The target was a bacterial protein containing a DUF4145 domain, and the sequence used may represent only one domain of it.

Target sequence: MEELEYNKTQNNILSVICIVCKNKNRHKVLLSVEKTGREPMGYQEYYFWSSIYQIIECQGCGAISFRSEDSNSEDYDEDGVHFQNVLIYPKRTSDTWEIKSFFNVPNNLRRIYRETIDCYNNDNLILCGAGIRGLVEGLCKENNIIDGEIEIKKNDGSIIKRRIDNLQGKINGLYENGKLTKDNAEILHEHRFLGNKAIHELQPPSKEELDLALEIIENIFNTLYEIPQKGMQLKHQRLNNKK

Starting binder sequence: SKKTRAELEAEKKELSQRITAAMAEYKRIFEGQERLGLRGFTKESNKRYAELSAEIEALFAQLEAVEEKLAQ

Modelled complex:
Amino acid sequence: MEELEYNKTQNNILSVICIVCKNKNRHKVLLSVEKTGREPMGYQEYYFWSSIYQIIECQGCGAISFRSEDSNSEDYDEDGVHFQNVLIYPKRTSDTWEIKSFFNVPNNLRRIYRETIDCYNNDNLILCGAGIRGLVEGLCKENNIIDGEIEIKKNDGSIIKRRIDNLQGKINGLYENGKLTKDNAEILHEHRFLGNKAIHELQPPSKEELDLALEIIENIFNTLYEIPQKGMQLKHQRLNNKK
Amino acid sequence: SKKTRAELEAEKKELSQRITAAMAEYKRIFEGQERLGLRGFTKESNKRYAELSAEIEALFAQLEAVEEKLAQ
Repeated sequence: MEELEYNKTQNNILSVICIVCKNKNRHKVLLSVEKTGREPMGYQEYYFWSSIYQIIECQGCGAISFRSEDSNSEDYDEDGVHFQNVLIYPKRTSDTWEIKSFFNVPNNLRRIYRETIDCYNNDNLILCGAGIRGLVEGLCKENNIIDGEIEIKKNDGSIIKRRIDNLQGKINGLYENGKLTKDNAEILHEHRFLGNKAIHELQPPSKEELDLALEIIENIFNTLYEIPQKGMQLKHQRLNNKK
Repeated sequence: SKKTRAELEAEKKELSQRITAAMAEYKRIFEGQERLGLRGFTKESNKRYAELSAEIEALFAQLEAVEEKLAQ
């Protein structure tokens, strides 16, 4: 038998990490919906469950979030202590990556960037690595980079040079065309290797490796798109002020 | 025929006004996409954003050409 009630937790105060303040703050429940039920488990035993859905407001900055709390009569930990399953949207942990605003980056790259960060923040790290790979490919496409030179070391120690059109070549093509530093290209090559391992061995990259790759991607967005456009905007503003 | 300085100055003013208007619309679309997240990347908003990007680039190139003539 299911019961539905409203606002039973309204005005309650919760201690929750605020998505904006980045610290545990008091949050007020503005609205709530409460569902409860019980089901027979056979011989005069009952299974109880409850779900609480809340809209909460940070008392420091006013940020609005959604919170749910679910439990049932079988939710006990290894020590026999009853627990509740809490979800808060948007997700907020000390490890979440902040999505930065890139005004002048092409729409297709901005979309892939947001999907990639969403993967990171939801611990979908294999897919996050795939997203970073997609961003490098997209950067190459937007800048007409189709290949790049690689060095192949033969068994006898000699080195030959070839142009290839896979991701390895394209990363080199980015630095050949002044879009990427040599050091940043080397870091992306390490990520490329781990991304290949993730796909073939189904092993996620570490968050440390992803952090470094994301920092490089964001730096490329700034240097290729944001900084040049700020220069154009300053020139335009100066010309208007001469009037 | 050869444009006068007055005609070039009028053209520069018009281009500046068009750039300002195009950038304002571009910013509105950008802010909408940022607010809505992935749901804001609709076919219509993506298309208009790309059109405005190309228009703004073309207008700045035209403005540069006019300014070059004025510097002669």

The site had two patches. One comprised a target loop bearing Ser101, Phe102 and Phe103 and the adjoining helix, with Asn107, Arg110, Arg111 and Arg114. The other lay along a later target helix, from Gln229 to Asn240. The 72-residue minibinder reached both with two helices, while its connecting loop met the arginine-rich patch.

All structures were computed, not measured, as was each mutation's effect on binding. Every round altered the best design so far, called the baseline, and all mutations were in the binder.

## Round 1: Gln33

With tryptophan in place of Gln33, the complex was predicted to be far less stable, and the baseline stood. The glutamine, on the first helix, had hydrogen-bonded to target Arg110. Tryptophan is much bulkier and lacks the amide oxygen that accepts such a bond. Either difference may have mattered, but the variant could not be placed reliably on the target.

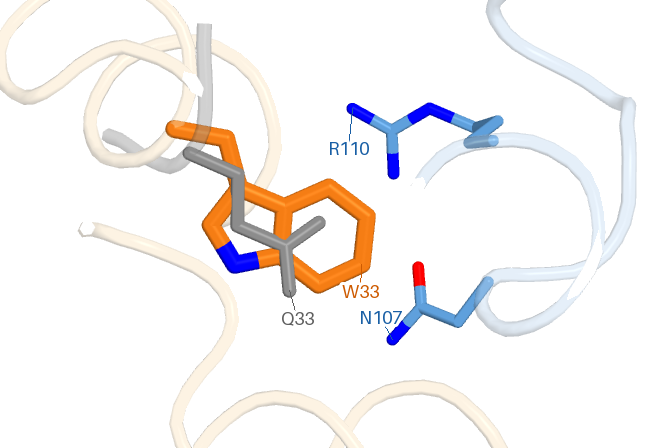
Tryptophan (new side chain, orange) in place of Gln33 (old side chain, gray) is overlaid on the earlier pose beside target Asn107 and Arg110 (blue). In every panel, a dashed line is a polar contact in that particular model; a bond that most other predictions lack is treated as absent in the text.

## Round 2: Glu34

The mutant with proline in place of Glu34 was classified computationally as strongly affinity-reducing and was discarded. Glu34 had hydrogen-bonded to target Ser101 and formed salt bridges with target Arg110 and Arg114. No dependable binding mode emerged for the mutant. Besides removing these contacts, proline lacks a backbone amide hydrogen and probably distorted the first helix.

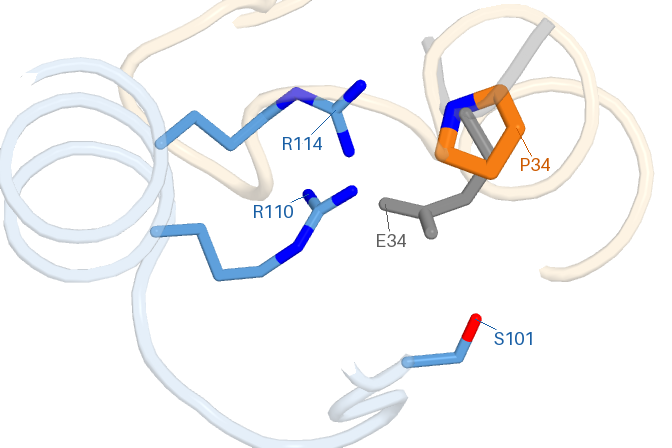
Proline in place of Glu34 is overlaid on the earlier pose with target Ser101, Arg110 and Arg114.

## Round 3: Glu34 and Tyr49

Modeling suggested that serine in place of Glu34, together with isoleucine in place of Tyr49, greatly loosened binding. Neither was kept. Tyr49, on the second helix, had rested against target Asn107 and hydrogen-bonded to the backbone of target Phe103. Isoleucine has no hydroxyl for that bond, and serine cannot form glutamate's salt bridges. The variant's placement was uncertain, and the two effects could not be separated.

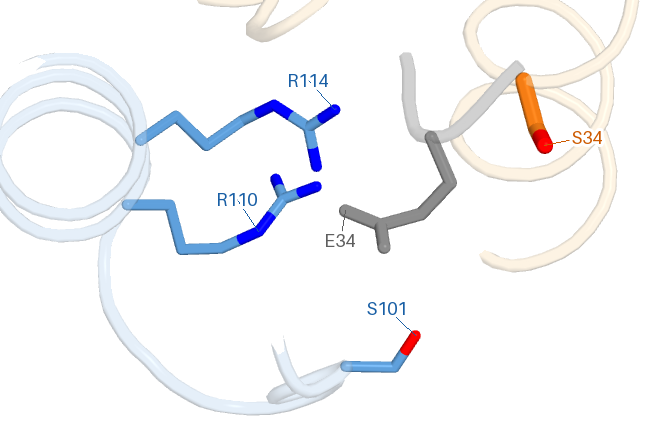
Serine in place of Glu34 is superimposed on the earlier pose near target Ser101, Arg110 and Arg114.

## Round 4: Ser16

With phenylalanine in place of Ser16, the predicted complex was less stable, so serine remained. This first-helix residue had hydrogen-bonded to target Asn240. A large ring with no polar group may have suited that neighbor poorly, although there was no trustworthy structure of the mutant complex to confirm it.

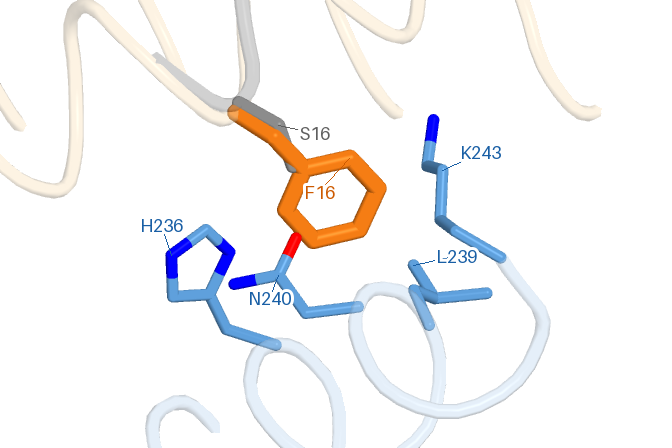
Phenylalanine in place of Ser16 is overlaid on the earlier pose near target His236, Leu239 and Asn240.

## Round 5: Tyr26 and Gln33

Tryptophan in place of Tyr26, combined with aspartate in place of Gln33, was predicted to be strongly affinity-reducing, and both were dropped. On the first helix, Tyr26 had lain against target Phe103, and Gln33 had bonded to target Arg110. The larger ring may have crowded the loop, or the shorter aspartate may have missed the arginine. Without a convincing pose, neither explanation could be preferred.

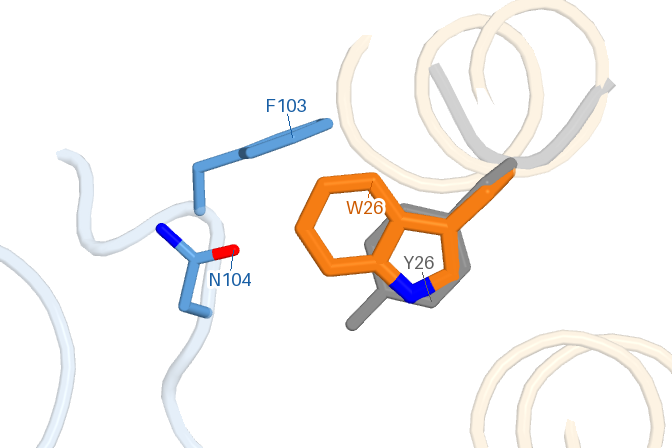
Tryptophan in place of Tyr26 is superimposed on the earlier pose beside target Phe103 and Asn104.

## Round 6: Tyr26

The modeled complex suggested that lysine in place of Tyr26 tightened binding, and this variant became the baseline. Lysine lay against target Phe103 as tyrosine had, presumably through the hydrocarbon part of its side chain. Elsewhere, binder Leu63 gained contact with target His236, and binder Phe41 lost contact with target Arg114. An aromatic ring was evidently unnecessary at position 26, though these shifts did not clearly explain the gain.

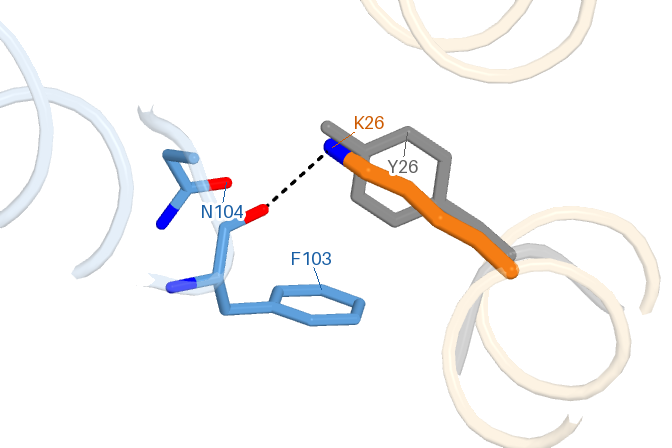
Lysine in place of Tyr26 is shown with target Phe103 and Asn104.

## Round 7: Phe30 and Phe60

With glycine in place of Phe30 and tyrosine in place of Phe60, the complex was predicted to be much less stable, and the pair was rejected. Phe30, on the first helix, had nestled among target Ser101, Phe102, Phe103 and Arg110. Phe60, on the second, had met target Met232, Gln233 and His236. Glycine removes the side chain and weakens helices, making it the likelier cause, but the mutations came together and gave no reliable arrangement.

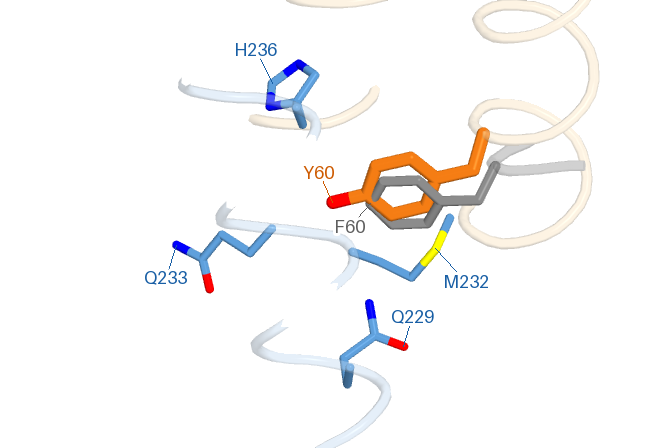
Tyrosine in place of Phe60 appears with target Met232, Gln233 and His236.

## Round 8: Phe30

Glutamate in place of Phe30 was classified by prediction as strongly affinity-reducing, and phenylalanine stayed. The mutant's position on the target was unresolved, but this single mutation isolated the importance of residue 30. Any attraction between a carboxylate and target Arg110 apparently could not replace a ring packed against target Phe102 and Phe103.

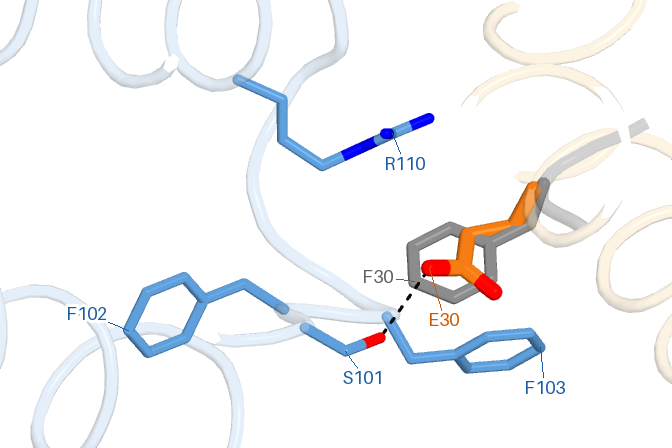
Glutamate in place of Phe30 is shown among target Ser101, Phe102, Phe103 and Arg110.

## Round 9: Lys12

The modeled complex suggested that tyrosine in place of Lys12 left binding about the same, so the baseline was retained. The lysine, on the first helix, had only grazed target Leu239 and Asn240, whereas tyrosine settled against Leu239. Added nonpolar contact at this edge of the site seemed to count for little.

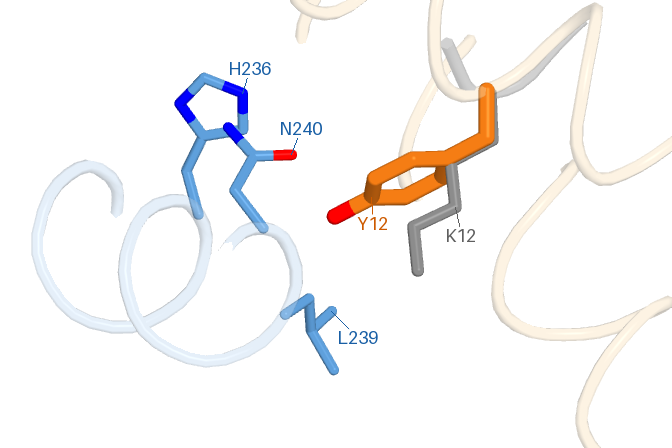
Tyrosine in place of Lys12 appears near target His236, Leu239 and Asn240.

## Round 10: Glu34 and Phe41

With leucine in place of Glu34 and serine in place of Phe41, the computed complex was far less stable, and neither mutation was carried forward. Phe41, in the binder's loop, had covered target Asn107, Arg110 and Arg111. Serine is too small to do likewise, and leucine cannot supply Glu34's polar bonds. Both losses fell on the same patch, but no credible pose was found and their shares remained unknown.

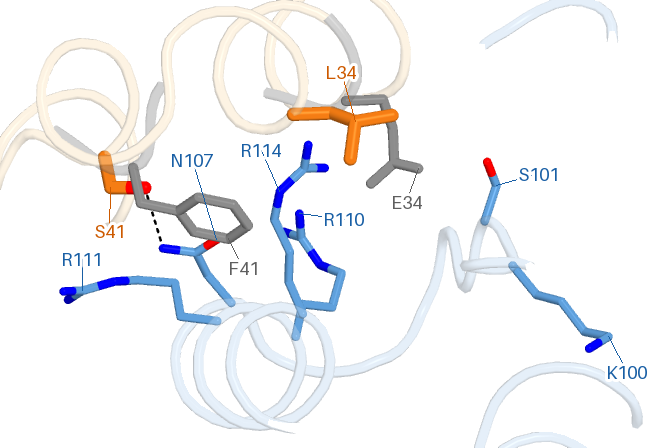
Serine in place of Phe41 and leucine in place of Glu34 are shown with target Ser101, Asn107, Arg110, Arg111 and Arg114.

## Round 11: Glu67

Leucine in place of Glu67 was predicted to be affinity-neutral and was not adopted. Both side chains, near the end of the second helix, leaned on target Leu239. The mutant lost binder Ser16's hydrogen bond to target Asn240 and binder Leu63's contact with target His236. Any benefit from pairing two leucines may have been small or offset by these losses.

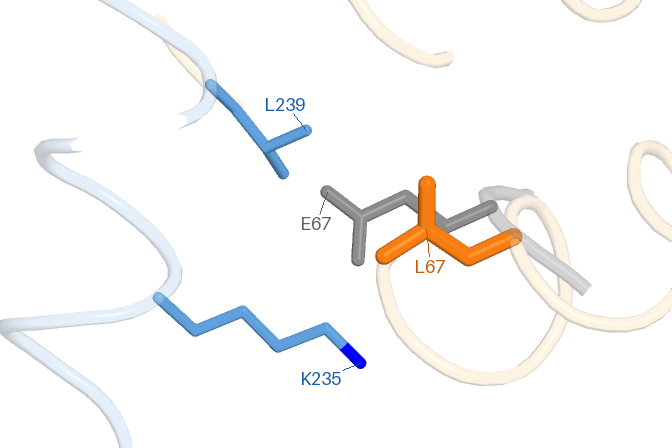
Leucine in place of Glu67 appears beside target Lys235 and Leu239.

## Round 12: Ser16 and Phe60

Modeling suggested that histidine in place of Ser16, with tyrosine in place of Phe60, tightened binding. Both joined Lys26 in the baseline. His16 exchanged serine's hydrogen bond for packing against target His236 and Asn240. Tyr60 still met target Met232 and His236, though no longer Gln233, and binder Glu67 gained packing and a hydrogen bond with target His236.

Histidine offers a ring that is polar and smaller than the phenylalanine of round 4, which may have suited these neighbors better. Neither mutation was tested alone, however, so the credit belonged to the pair.

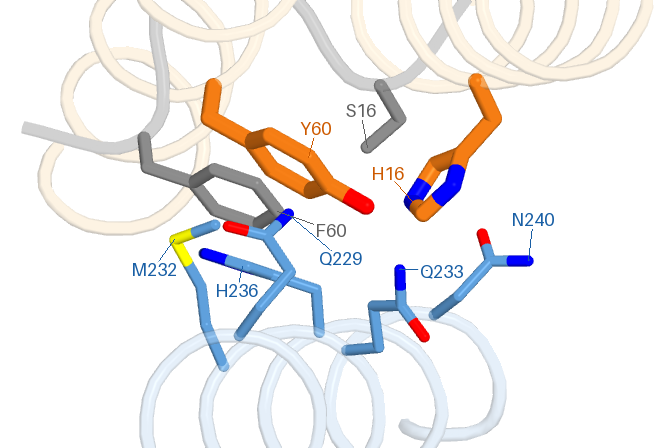
Tyrosine in place of Phe60 and histidine in place of Ser16 are shown with target Met232, Gln233, His236 and Asn240.

## Round 13: Lys26

With methionine in place of Lys26, the predicted complex was about equally stable, and lysine was kept. Methionine preserved the contact with target Phe103, although binder Met23 lost its own contact with that ring. The similar outcomes suggested that a long, flexible side chain mattered more here than a positive charge.

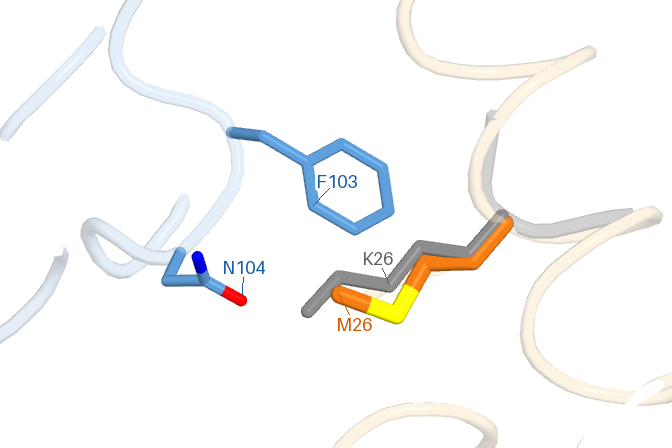
Methionine in place of Lys26 appears with target Phe103 and Asn104.

## Round 14: Lys12

The mutant with glutamine in place of Lys12 was classified computationally as affinity-neutral, leaving the baseline unchanged. In this baseline, Lys12 hydrogen-bonded to the backbone of target Leu239, whereas glutamine merely brushed target Leu239 and Asn240. The bond apparently contributed little, as is common where water can compete for both partners.

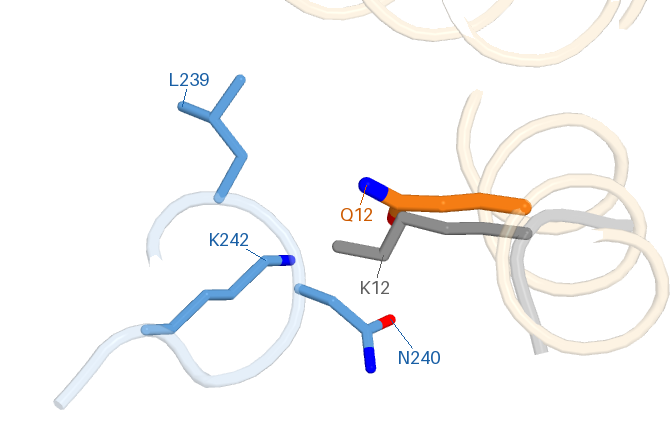
Glutamine in place of Lys12 is shown near target Leu239, Asn240 and Lys242.

## Round 15: Glu34

The modeled complex suggested that threonine in place of Glu34 scarcely changed binding, and glutamate remained. Threonine gave up the hydrogen bond to target Ser101 and the salt bridges to target Arg110 and Arg114, keeping only a glancing contact with Arg114. Meanwhile, binder Asn46 gained packing against target Asn107, and binder Tyr49 against target Arg110, perhaps in compensation.

The salt bridges were thus dispensable in this baseline. The losses in rounds 2, 3 and 10 may therefore have owed more to proline's effect on the helix and to the accompanying mutations at binder Tyr49 and Phe41.

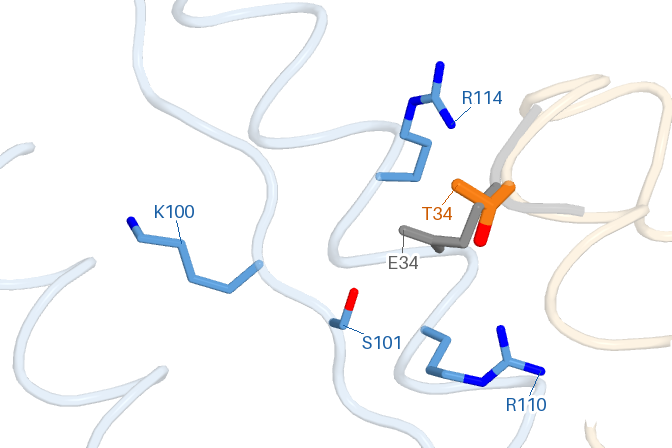
Threonine in place of Glu34 appears with target Ser101, Arg110 and Arg114.

## Round 16: Glu67

With alanine in place of Glu67, the complex was predicted to be about as stable as the baseline, which was retained. Alanine still touched target Leu239 but lost glutamate's packing and hydrogen bond with target His236. That histidine instead gained a hydrogen bond with binder His16 and contact with binder Ile19, so other partners may have made up the difference.

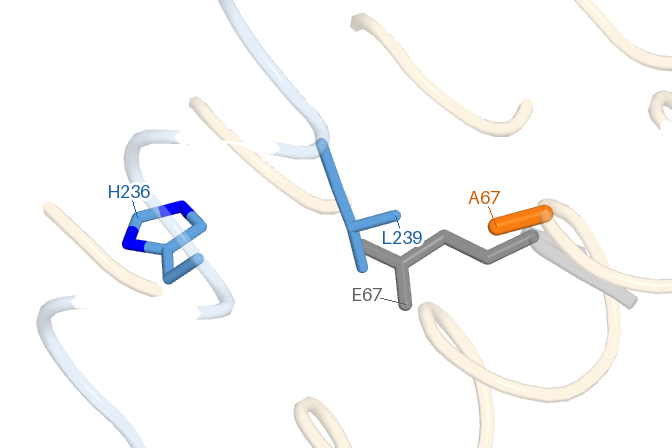
Alanine in place of Glu67 is shown beside target His236 and Leu239.

## Round 17: Phe41

Leucine in place of Phe41 was predicted to be affinity-reducing and was set aside. The ring had spanned target Asn107, Arg110 and Arg111. Leucine reached only Arg111, packing against it and hydrogen-bonding to it through the binder's backbone. New packing by binder Leu38 and Asn46 did not make good the loss, suggesting that a broad, flat face fitted this surface better than a branched side chain.

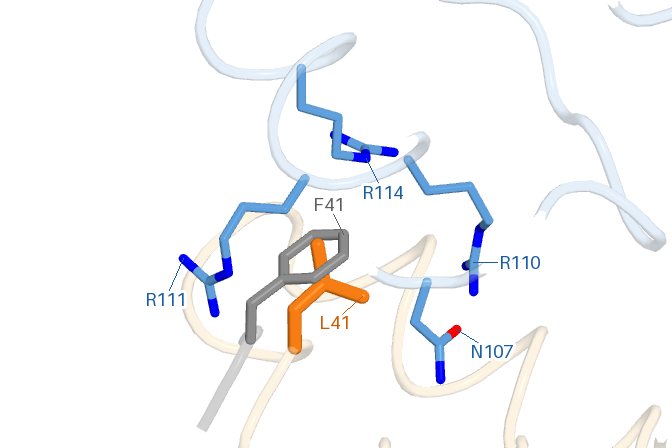
Leucine in place of Phe41 appears among target Asn107, Arg110, Arg111 and Arg114.

## Round 18: Leu63

The modeled complex suggested that phenylalanine in place of Leu63 tightened binding, and the mutation entered the baseline. Leucine, on the second helix, had contacted only target His236, while the ring extended across His236, Leu239 and Asn240. This wider coverage plausibly explained the gain, though neighbors also adjusted. Binder His16 hydrogen-bonded to target His236 as binder Glu67 released it, and binder Glu64 came against target Lys235.

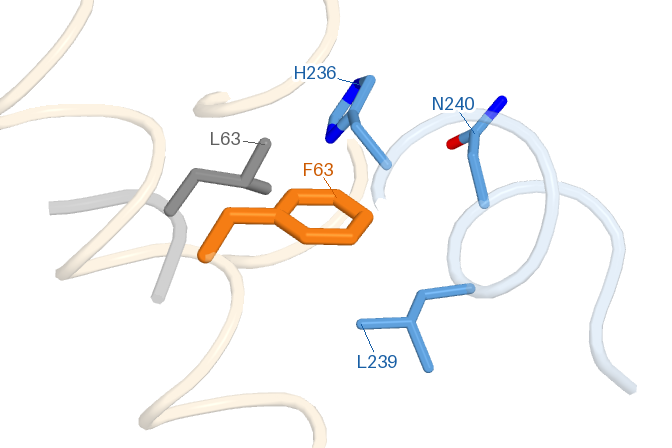
Phenylalanine in place of Leu63 is shown with target His236, Leu239 and Asn240.

## The resulting design and the target's preferences

The best design was that of round 18, which carried histidine in place of Ser16, lysine in place of Tyr26, tyrosine in place of Phe60 and phenylalanine in place of Leu63. Its predicted binding was far better than that of the starting design.

Final binder sequence: SKKTRAELEAEKKELHQRITAAMAEKKRIFEGQERLGLRGFTKESNKRYAELSAEIEALYAQFEAVEEKLAQ

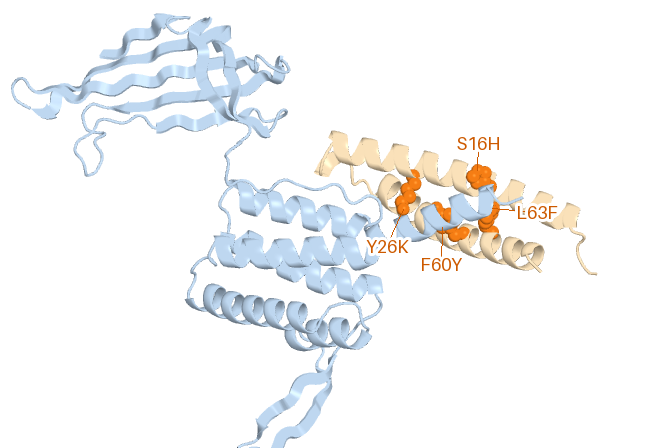
The whole final complex shows the target in pale blue and the binder in pale orange, with side chains that differ from the start as orange spheres.

At the target's loop and arginine-rich helix, the predictions favored aromatic packing from binder Phe30 and Phe41. They also supported keeping binder Gln33, which bonded to target Arg110, and Tyr49, although the latter was changed only in a pair. Beside target Phe103, binder position 26 did better with flexible lysine than with tyrosine, and methionine served about as well as lysine.

Around target His236, the predictions favored rings on the binder: phenylalanine at 63, and histidine at 16 together with tyrosine at 60. Binder positions 12 and 67 tolerated every replacement tried, and position 34 accepted threonine despite losing its salt bridges.

The binder mutations to avoid, by prediction, were proline at helical position 34, tryptophan at 33, phenylalanine at 16, and removal of the ring at 30 or 41. Although the site was rich in positive charge, modeled binding appeared to depend more on well-fitted packing than on pairing those charges.